Antibody Fv design against a Hahella TPR repeat protein

The target was the Hahella protein annotated FOG: TPR repeat, or one domain of it: MSSGIALPFFDEIHQLALDIVNASAEGDTKALWRSYQELRALCENNEFTPRNHPFQWEALADFTCDNQQALKIYRKALQFATEQNLVDYAASITFAMGSRLYDDGELDAARELLLQANELAKSTNDLELRREISVLLLACCE

The starting binder, numbered sequentially along each of its VH and VL chains, was: VH: EVQLQQSGPELVKPGASVKMSCKASGYTETDNRMHWVKQKPGQGLEWIGYIVLGKDVTKYNEKFKGKATLTSDKSSSTAYMELSSLTSEDSAVYYCARYRALEYWGQGTLVTVSA VL: DIVMTQSPATLSVTPGDRVSLSCRASQSINKDLHWYRQKSHESPRLLIKYGFDSVSGIPSRFSGSGSGSDFTLSINSVEPEDVGVYYCQNDFELPRTFGSGTKLEIK

Here is the predicted structure of the unmutated complex.
């Protein structure tokens, strides 16, 4: 998260992310699923309010195991980031989408998204994201 | 505590339209989606779609596009469904329900299309 | 559309029996599966959400299990009030789809 401003529902989402990570580490699949459902409910119930923010949907997608479902959620997050002119989030989300496609072996599609993420990231101060994009983009070309 | 009160039964002629209502009481602002479900007599359940109360946001089962039209009035916490070009296949009980897991259901509205 | 297949279509039992109702999805739906009971002339009532999560006000004799494409609703000790039709429902993607139902009867 690159903006540095107070994000809507940050504390709630942070706690749910910790709960998911801890449940996963303990092999507690019921607790994991319950926390995931709470995160999904928070996103969906807030979708049409002024507190809706792309970071919420990016977090949901990050924890979505099925890659096709995750990509659908990332596309929604990207739409919100674009509509709100949040270039830092647009770059991060597009990179996450490219990473998912790369893991699925869709190298041409991954490369196109990573090139797009690279362009978006140029207008940001997130040097670590720019480095990650470059590394993965090179992997797609080999 | 959410309760859903639906409008009364309708007896209508083929080719006509019918509009039914579903009013939420005890409604919170945490979930504004209202779902609609069809059940023909002695048969199973079919999901029709949902509307976000007070917004022009709808999702329809493709089978019901052109048949069902969902609208709402946020000031009265009421969702509406209109069924058009009625045939005997539309004779059913229609339920409204809310939350993702359909936790609360209305009592149903019986629509009978005269044979 | 995801097809939900329920079996058996009808189940006749004696009060006190332990029963299991099967629901199979035509593809993996993770745990996005809900169970409902509909008594005669009543609205459906949610029994179990997300495959296994309990619902407030539902007796503990109802439990759910499974994930992916195969799900089971279990009733530990059937009571006469449990007569009705049981439906499973896909919530993984739109359109939401229901199984054809399992009718539970008392002998």
């Amino acid at each position: 998260m690159s903006s540095g401003i107070a994000l809507p529902f940050f504390d709630e989402i942070h706690q749910l992310a910790l709960d998911i990570v801890n449940a996963s580490a303990e092999g507690d699949t019921k607790a994991l699923w319950r926390s995931y459902q709470e995160l999904r409910a928070l996103c969906e119930n807030n979708e049409f309010t002024p507190r809706n923010h792309p970071f919420q949907w990016e977090a949901l997608a990050d924890f979505t195991c099925d890659n096709q479902q995750a990509l659908k959620i990332y596309r929604k997050a990207l739409q919100f980031a674009t509509e709100q002119n949040l270039v830092d989030y647009a770059a991060s989300i597009t990179f996450a989408m490219g990473s998912r496609l790369y893991d699925d072996g869709e190298l041409d599609a991954a490369r196109e998204l990573l090139l797009q993420a690279n362009e978006l990231a140029k207008s940001t101060n997130d040097l670590e994201l720019r480095r990650e994009i470059s590394v993965l983009l090179l992997a797609c070309c080999e | 505590e959410v309760q859903l009160q639906q409008s009364g039964p309708e007896l209508v002629k083929p080719g006509a339209s019918v509009k039914m209502s579903c009013k939420a009481s005890g409604y919170t602002e945490t979930d504004n989606r209202m779902h609609w479900v069809k059940q023909k007599p002695g048969q199973g359940l079919e999901w029709i779609g949902y509307i976000v109360l007070g917004k022009d946001v709808t999702k329809y089962n493709e089978k019901f596009k052109g048949k069902a039209t969902l609208t709402s009035d946020k000031s009265s916490s009421t969702a509406y469904m209109e069924l058009s070009s009625l045939t005997s296949e539309d004779s059913a009980v229609y339920y409204c329900a809310r939350y993702r897991a359909l936790e609360y259901w209305g009592q149903g509205t019986l629509v009978t299309v005269s044979a | 559309d995801i097809v939900m297949t329920q079996s058996p279509a009808t189940l006749s039992v004696t009060p006190g029996d332990r029963v299991s109702l099967s629901c199979r999805a035509s593809q993996s739906i993770n745990k996005d599966l809900h169970w409902y009971r509909q008594k005669s002339h009543e609205s459906p009532r949610l029994l179990i959400k997300y495959g296994f999560d309990s619902v407030s006000g539902i007796p503990s004799r109802f439990s759910g299990s499974g994930s992916g494409s195969d799900f089971t609703l279990s009733i530990n000790s059937v009571e006469p009030e449990d007569v009705g039709v049981y439906y499973c429902q896909n919530d993984f993607e739109l359109p939401r789809t229901f199984g054809s139902g399992t009718k539970l009867e008392i002998k």

All structures and binding changes described here were predicted by computation, and none was measured.

Mutant 1. VH R100K was paired with VL Y50A. VH Arg100 had formed a salt bridge with target Glu44 while lying against the like-charged target Arg40, and VL Tyr50 had rested on target Trp33 and Gln37. The bottom line was far poorer predicted binding. The complex could not be placed with confidence. Lysine keeps the charge but lacks arginine's flat guanidinium group, which may have mattered, although the two changes were not separated.

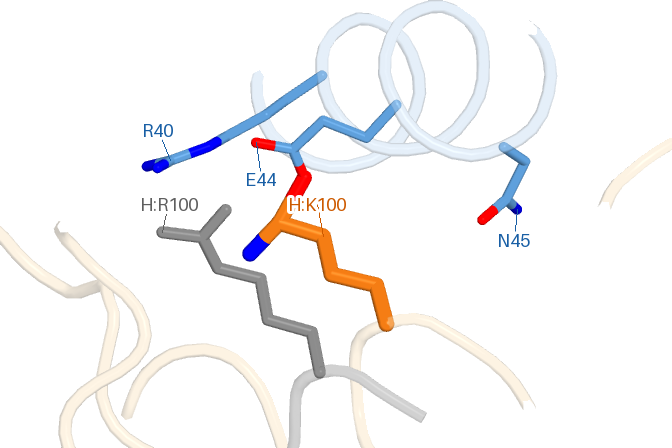
VH R100K near target Arg40, Glu44 and Asn45, with the old side chain gray, the new one orange and target residues blue. Only one of the repeated predictions is pictured each time, with dashes for its possible hydrogen bonds; the text follows the consensus of the predictions, so the two can differ.

Mutant 2. VH R33W and V52D replaced an arginine that bonded to the target's Glu47 side chain and Glu44 backbone, and a valine that leaned on target Phe48. Per the model, the pair probably lowered affinity sharply. No reliable bound structure emerged. Losing a salt bridge and pressing a carboxylate against an aromatic ring were both plausible costs.

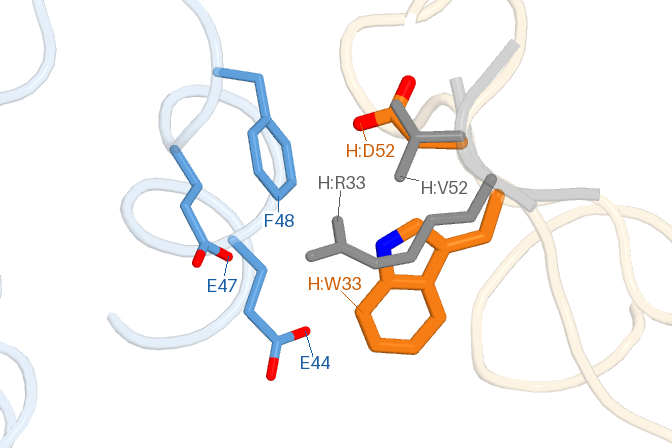
VH R33W and V52D overlaid on the earlier pose, with target Glu44, Glu47 and Phe48.

Mutant 3. VH V57T altered another valine on target Phe48, and VL Y50F removed the hydroxyl from the ring beside target Trp33 and Gln37. Binding-wise, this mutant was predicted to be severely impaired. Its contacts could not be assigned. Threonine matches valine in size but is polar, so it may have suited Phe48 poorly.

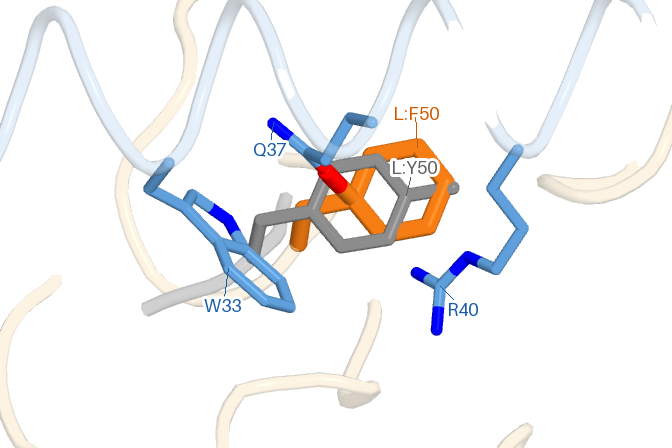
VL Y50F with target Trp33, Gln37 and Arg40.

Mutant 4. VH T30E changed a threonine whose backbone hydrogen-bonded to target Asn45, and VL Y50R replaced the tyrosine on target Trp33 and Gln37. The computed verdict was much poorer binding, with no trustworthy pose. Repulsion was a possible cause, since the new arginine would have sat near target Arg34 and Arg40.

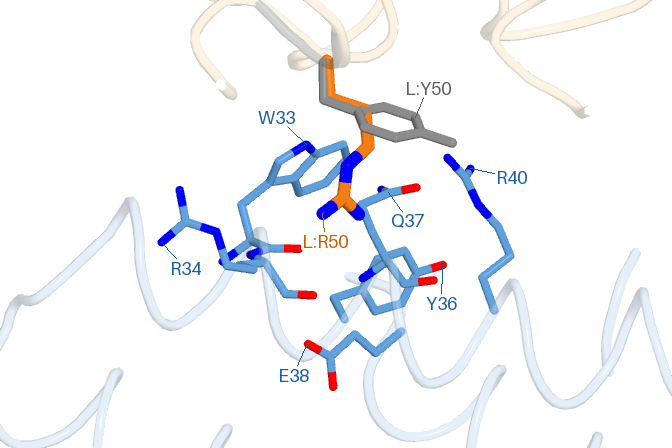
VL Y50R overlaid on the earlier pose, with target Trp33, Arg34, Gln37 and Arg40.

Mutant 5. VH D31V and V52L replaced an aspartate that grazed target Asn45 and a valine that met target Phe48. The model suggested a steep fall in affinity and left the binding geometry uncertain. Leucine is still hydrophobic, so either its shape fitted badly or the change at VH 31 was costly.

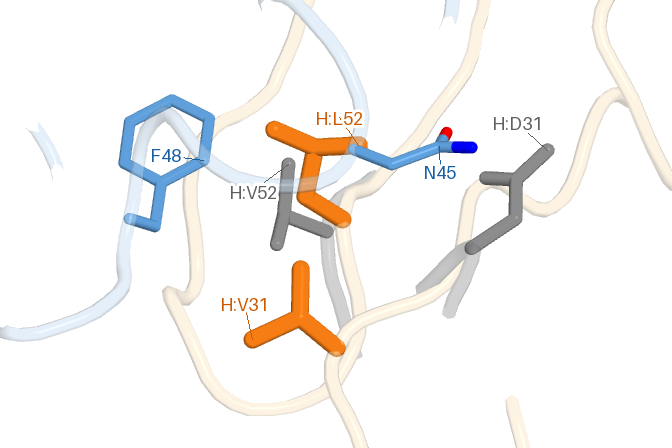
VH V52L and D31V overlaid on the earlier pose, with target Asn45 and Phe48.

Mutant 6. VH D31Q and VL Y50Q put glutamines in place of the aspartate near target Asn45 and the tyrosine on target Trp33 and Gln37. In predicted binding, the mutant was essentially unchanged, and the starting design remained the running best. VH Gln31 still only brushed Asn45, while VL Gln50 kept both contacts and added a backbone hydrogen bond to Trp33. VL Asp53 gained a hydrogen bond to target Gln37, and VL Glu93 a salt bridge to target Lys72. An aromatic ring at VL 50 therefore seemed dispensable.

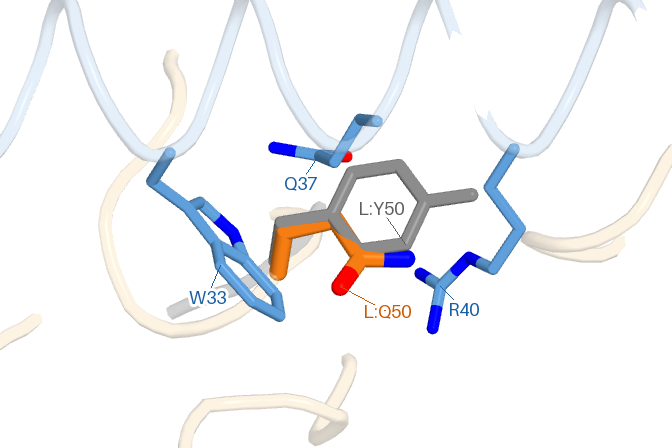
VL Y50Q with target Trp33, Gln37 and Arg40.

Mutant 7. VH V57A and VL F52V shortened the valine on target Phe48 and the phenylalanine on target Lys30 and Trp33. The upshot was far weaker predicted binding. No dependable pose was found, perhaps because two hydrophobic patches had been thinned at once.

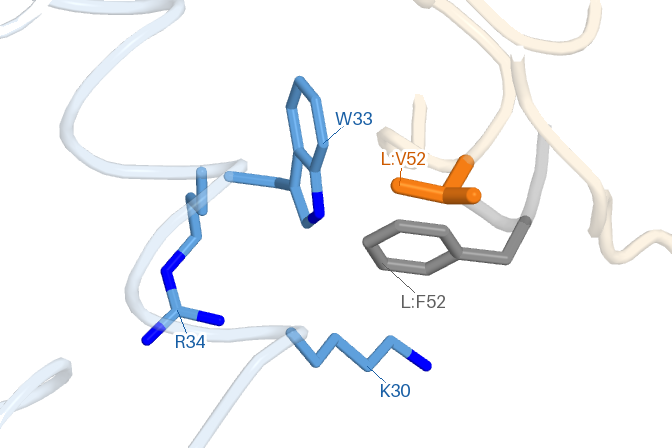
VL F52V with target Lys30, Trp33 and Arg34.

Mutant 8. VH R100G came with VL Y50Q and D53N. The arginine had paired with target Glu44, the tyrosine had touched target Trp33 and Gln37, and the aspartate had paired with target Arg34. According to the model, affinity probably dropped greatly, and the interface was unresolved. Because Y50Q had been tolerated in mutant 6, removal of the two salt-bridging side chains was the likelier cause.

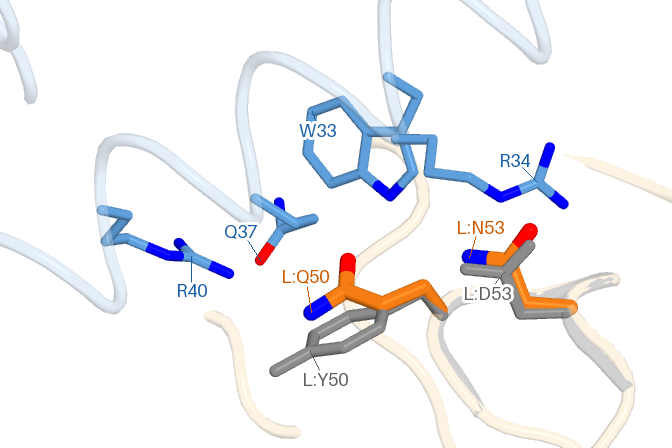
VL Y50Q and D53N overlaid on the earlier pose, with target Trp33, Arg34, Gln37 and Arg40.

Mutant 9. VL F92Y and E93K changed a phenylalanine resting on target Gln69 and a glutamate with no stable partner. As for binding, the mutant was modelled as badly impaired, with no settled position on the target. The lysine may have been repelled by target Lys72, though the added hydroxyl could also have contributed.

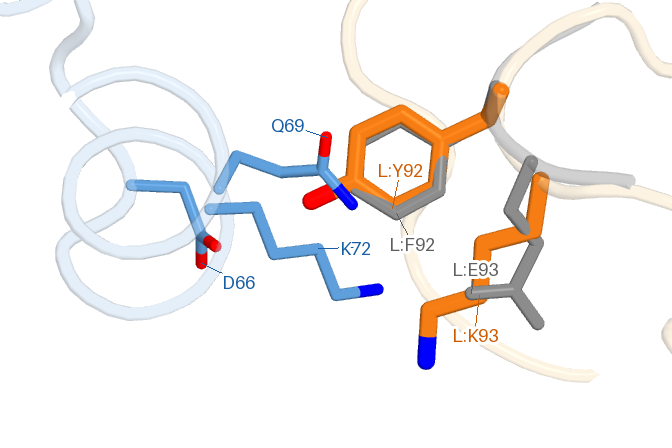
VL F92Y and E93K overlaid on the earlier pose, with target Asp66, Gln69 and Lys72.

Mutant 10. VH V52W and R100Y substituted aromatics for the valine on target Phe48 and the arginine bridging to target Glu44. The net prediction was much poorer binding. No credible complex formed in the model, so crowding at Phe48 and the missing salt bridge were only candidate explanations.

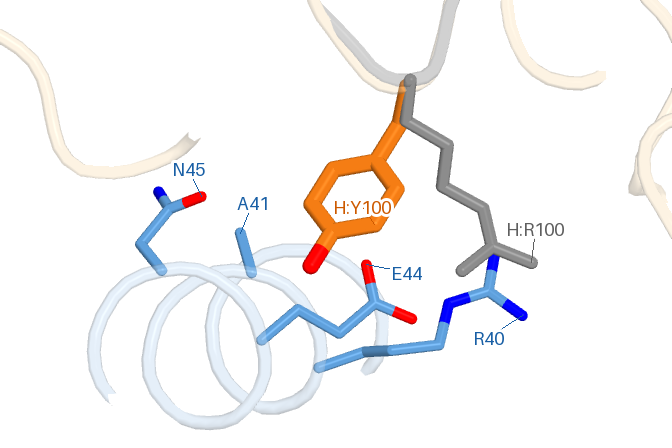
VH R100Y overlaid on the earlier pose, with target Arg40, Ala41, Glu44 and Asn45.

Mutant 11. VL K31F and Y50G changed two residues lying against target Trp33, the tyrosine also meeting target Gln37. Per the model, the pair probably boosted affinity, and it became the running best. VL Phe31 covered target Thr29 as well as Trp33, VL Gly50 hardly reached Trp33, and the VL Phe92 backbone gained a hydrogen bond to target Gln69. A ring may have served the tryptophan better from VL 31 than from VL 50, but neither change was tested alone.

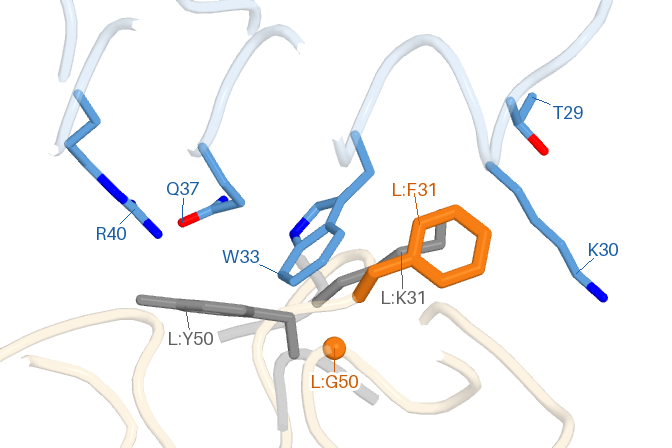
VL K31F and Y50G with target Thr29, Lys30, Trp33, Gln37 and Arg40.

Mutant 12. VH G54R was combined with VL E93D and L94E. Of the old residues, only VL Glu93 reached the target, just skimming its Gln69. The bottom line was improved predicted binding, and all three changes were carried forward. VL Asp93 formed a salt bridge with target Lys72, the other two made no lasting contact, and the VL Phe92 backbone bond was lost. The new charge pair was the most visible explanation, though it was not isolated.

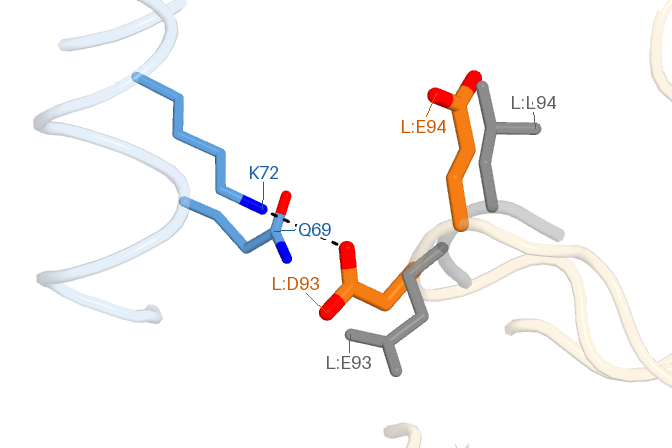
VL E93D and L94E with target Gln69 and Lys72.

Mutant 13. VH E29G and R100N replaced a glutamate without a regular contact and the arginine at target Arg40 and Glu44. Binding-wise, the mutant was predicted to be far worse than the running best, and its pose was uncertain. Short, neutral asparagine could not have kept the salt bridge, which again suggested a need for arginine.

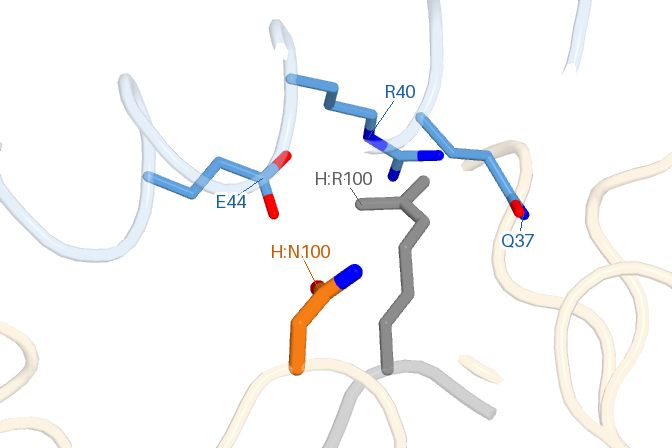
VH R100N with target Gln37, Arg40 and Glu44.

Mutant 14. VL F52Y and F92L changed the ring on target Lys30 and Trp33 and the ring on target Asp66 and Gln69. The computed result was poorer binding. VL Tyr52 stayed on Lys30 and hydrogen-bonded to its backbone but left Trp33, while VL Leu92 held no stable contact. VL Asp32 lost a hydrogen bond to Trp33. These losses apparently outweighed new packing by VH Asp31 on target Asn45 and VL Asn30 on target Trp33.

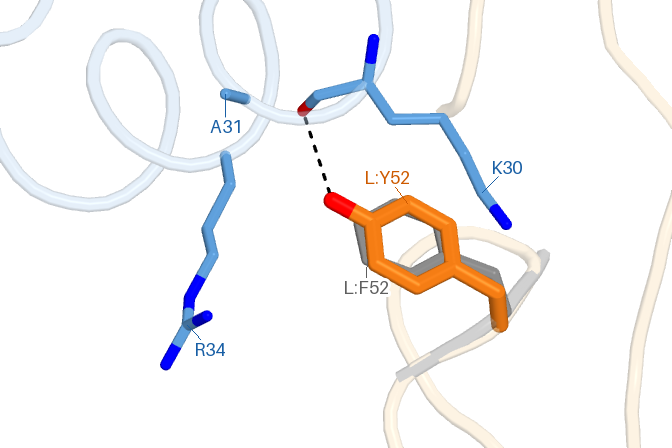
VL F52Y with target Lys30, Ala31 and Arg34, the earlier binder overlaid on the mutant's pose.

Mutant 15. VH K55A trimmed a lysine lying on target Phe48, and VL N30E replaced an asparagine that had no consistent contact in the running best. The model indicated that affinity probably rose, and both changes were kept. VH Ala55 still met Phe48, so the long side chain seemed unnecessary, and VL Asp53 gained packing on target Trp33. VL Glu30 hydrogen-bonded to the backbone of target Asp66 but also approached its negative charge, so the contacts explained the gain only partly.

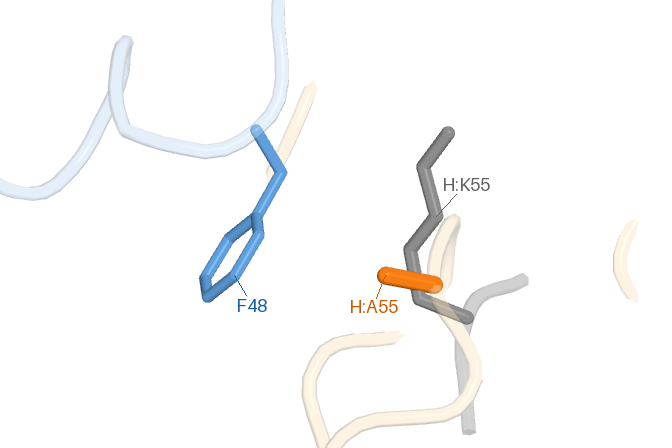
VH K55A with target Phe48.

Mutant 16. VH E29F came with VL L33I and S54L. The glutamate had brushed target Asn45, and neither VL residue had a persistent target contact. In binding terms, the mutant was predicted to be about unchanged, and the running best stood. None of the new residues engaged the target, which probably explained the indifference. Packing on target Trp33 passed from VL Asp53 to VL Asp32, and VL Glu30 no longer crowded the charge of target Asp66.

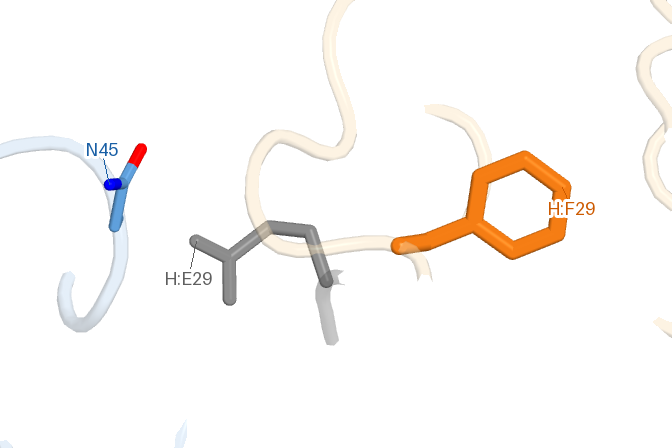
VH E29F with target Asn45.

Mutant 17. VH N32S was combined with VL D32R and F52L. The asparagine had grazed target Asn45, the aspartate had paired with target Arg40, and the phenylalanine had covered target Lys30, Trp33 and Arg34. The verdict was far poorer predicted binding. VL Arg32 hydrogen-bonded to target Tyr36 but sat near the positive Arg40, which now paired with VL Asp91. VL Leu52 met only target Thr29 and Lys30, VL Asp53 left Trp33, and VH Arg33 approached target Lys76. Like-charge repulsion and reduced packing on Trp33 were the likely costs.

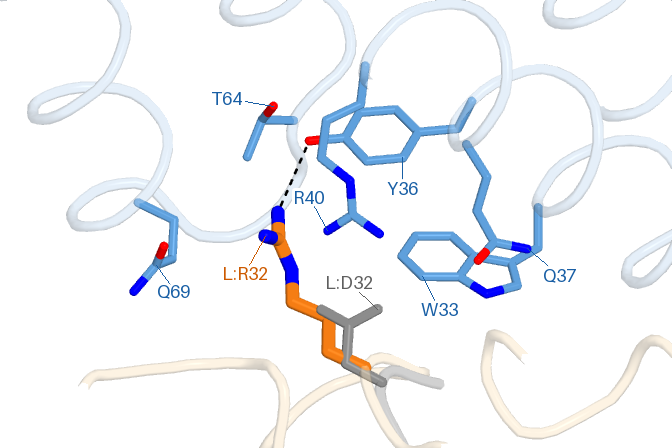
VL D32R with target Trp33, Tyr36, Gln37 and Arg40 among its neighbours.

The overall best was mutant 15, which carried VH G54R and K55A with VL N30E, K31F, Y50G, E93D and L94E. It was predicted to bind far better than the start, and its interface was modelled with moderate confidence.

Its sequence was: VH: EVQLQQSGPELVKPGASVKMSCKASGYTETDNRMHWVKQKPGQGLEWIGYIVLRADVTKYNEKFKGKATLTSDKSSSTAYMELSSLTSEDSAVYYCARYRALEYWGQGTLVTVSA VL: DIVMTQSPATLSVTPGDRVSLSCRASQSIEFDLHWYRQKSHESPRLLIKGGFDSVSGIPSRFSGSGSGSDFTLSINSVEPEDVGVYYCQNDFDEPRTFGSGTKLEIK

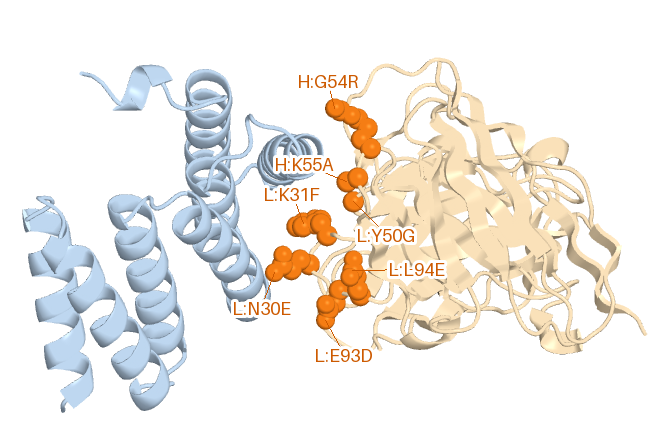
The final complex, with the target pale blue, the binder pale orange and side chains that differ from the start as orange spheres.

Taken together, the predictions favored hydrophobic cover for two target aromatics. Target Trp33 was best served by phenylalanines at VL 31 and 52, alongside glycine at VL 50. Target Phe48 was best served by small nonpolar side chains, namely valines at VH 52 and 57 and alanine at VH 55. VL Phe92 supplied further packing against target Asp66 and Gln69.

Around these patches, the predictions favored complementary charges. VH Arg33 and Arg100 faced target Glu47 and Glu44, while VL Asp32, Asp53 and Asp93 faced target Arg40, Arg34 and Lys72, respectively. VL Glu30 added a hydrogen bond to the target backbone. The predictions disfavored mutants that replaced either of those VH arginines or valines, exchanged VL Phe52 or Phe92, or put positive charge at VL 32, 50 or 93. Since every mutant combined changes, each single-position preference remained an inference.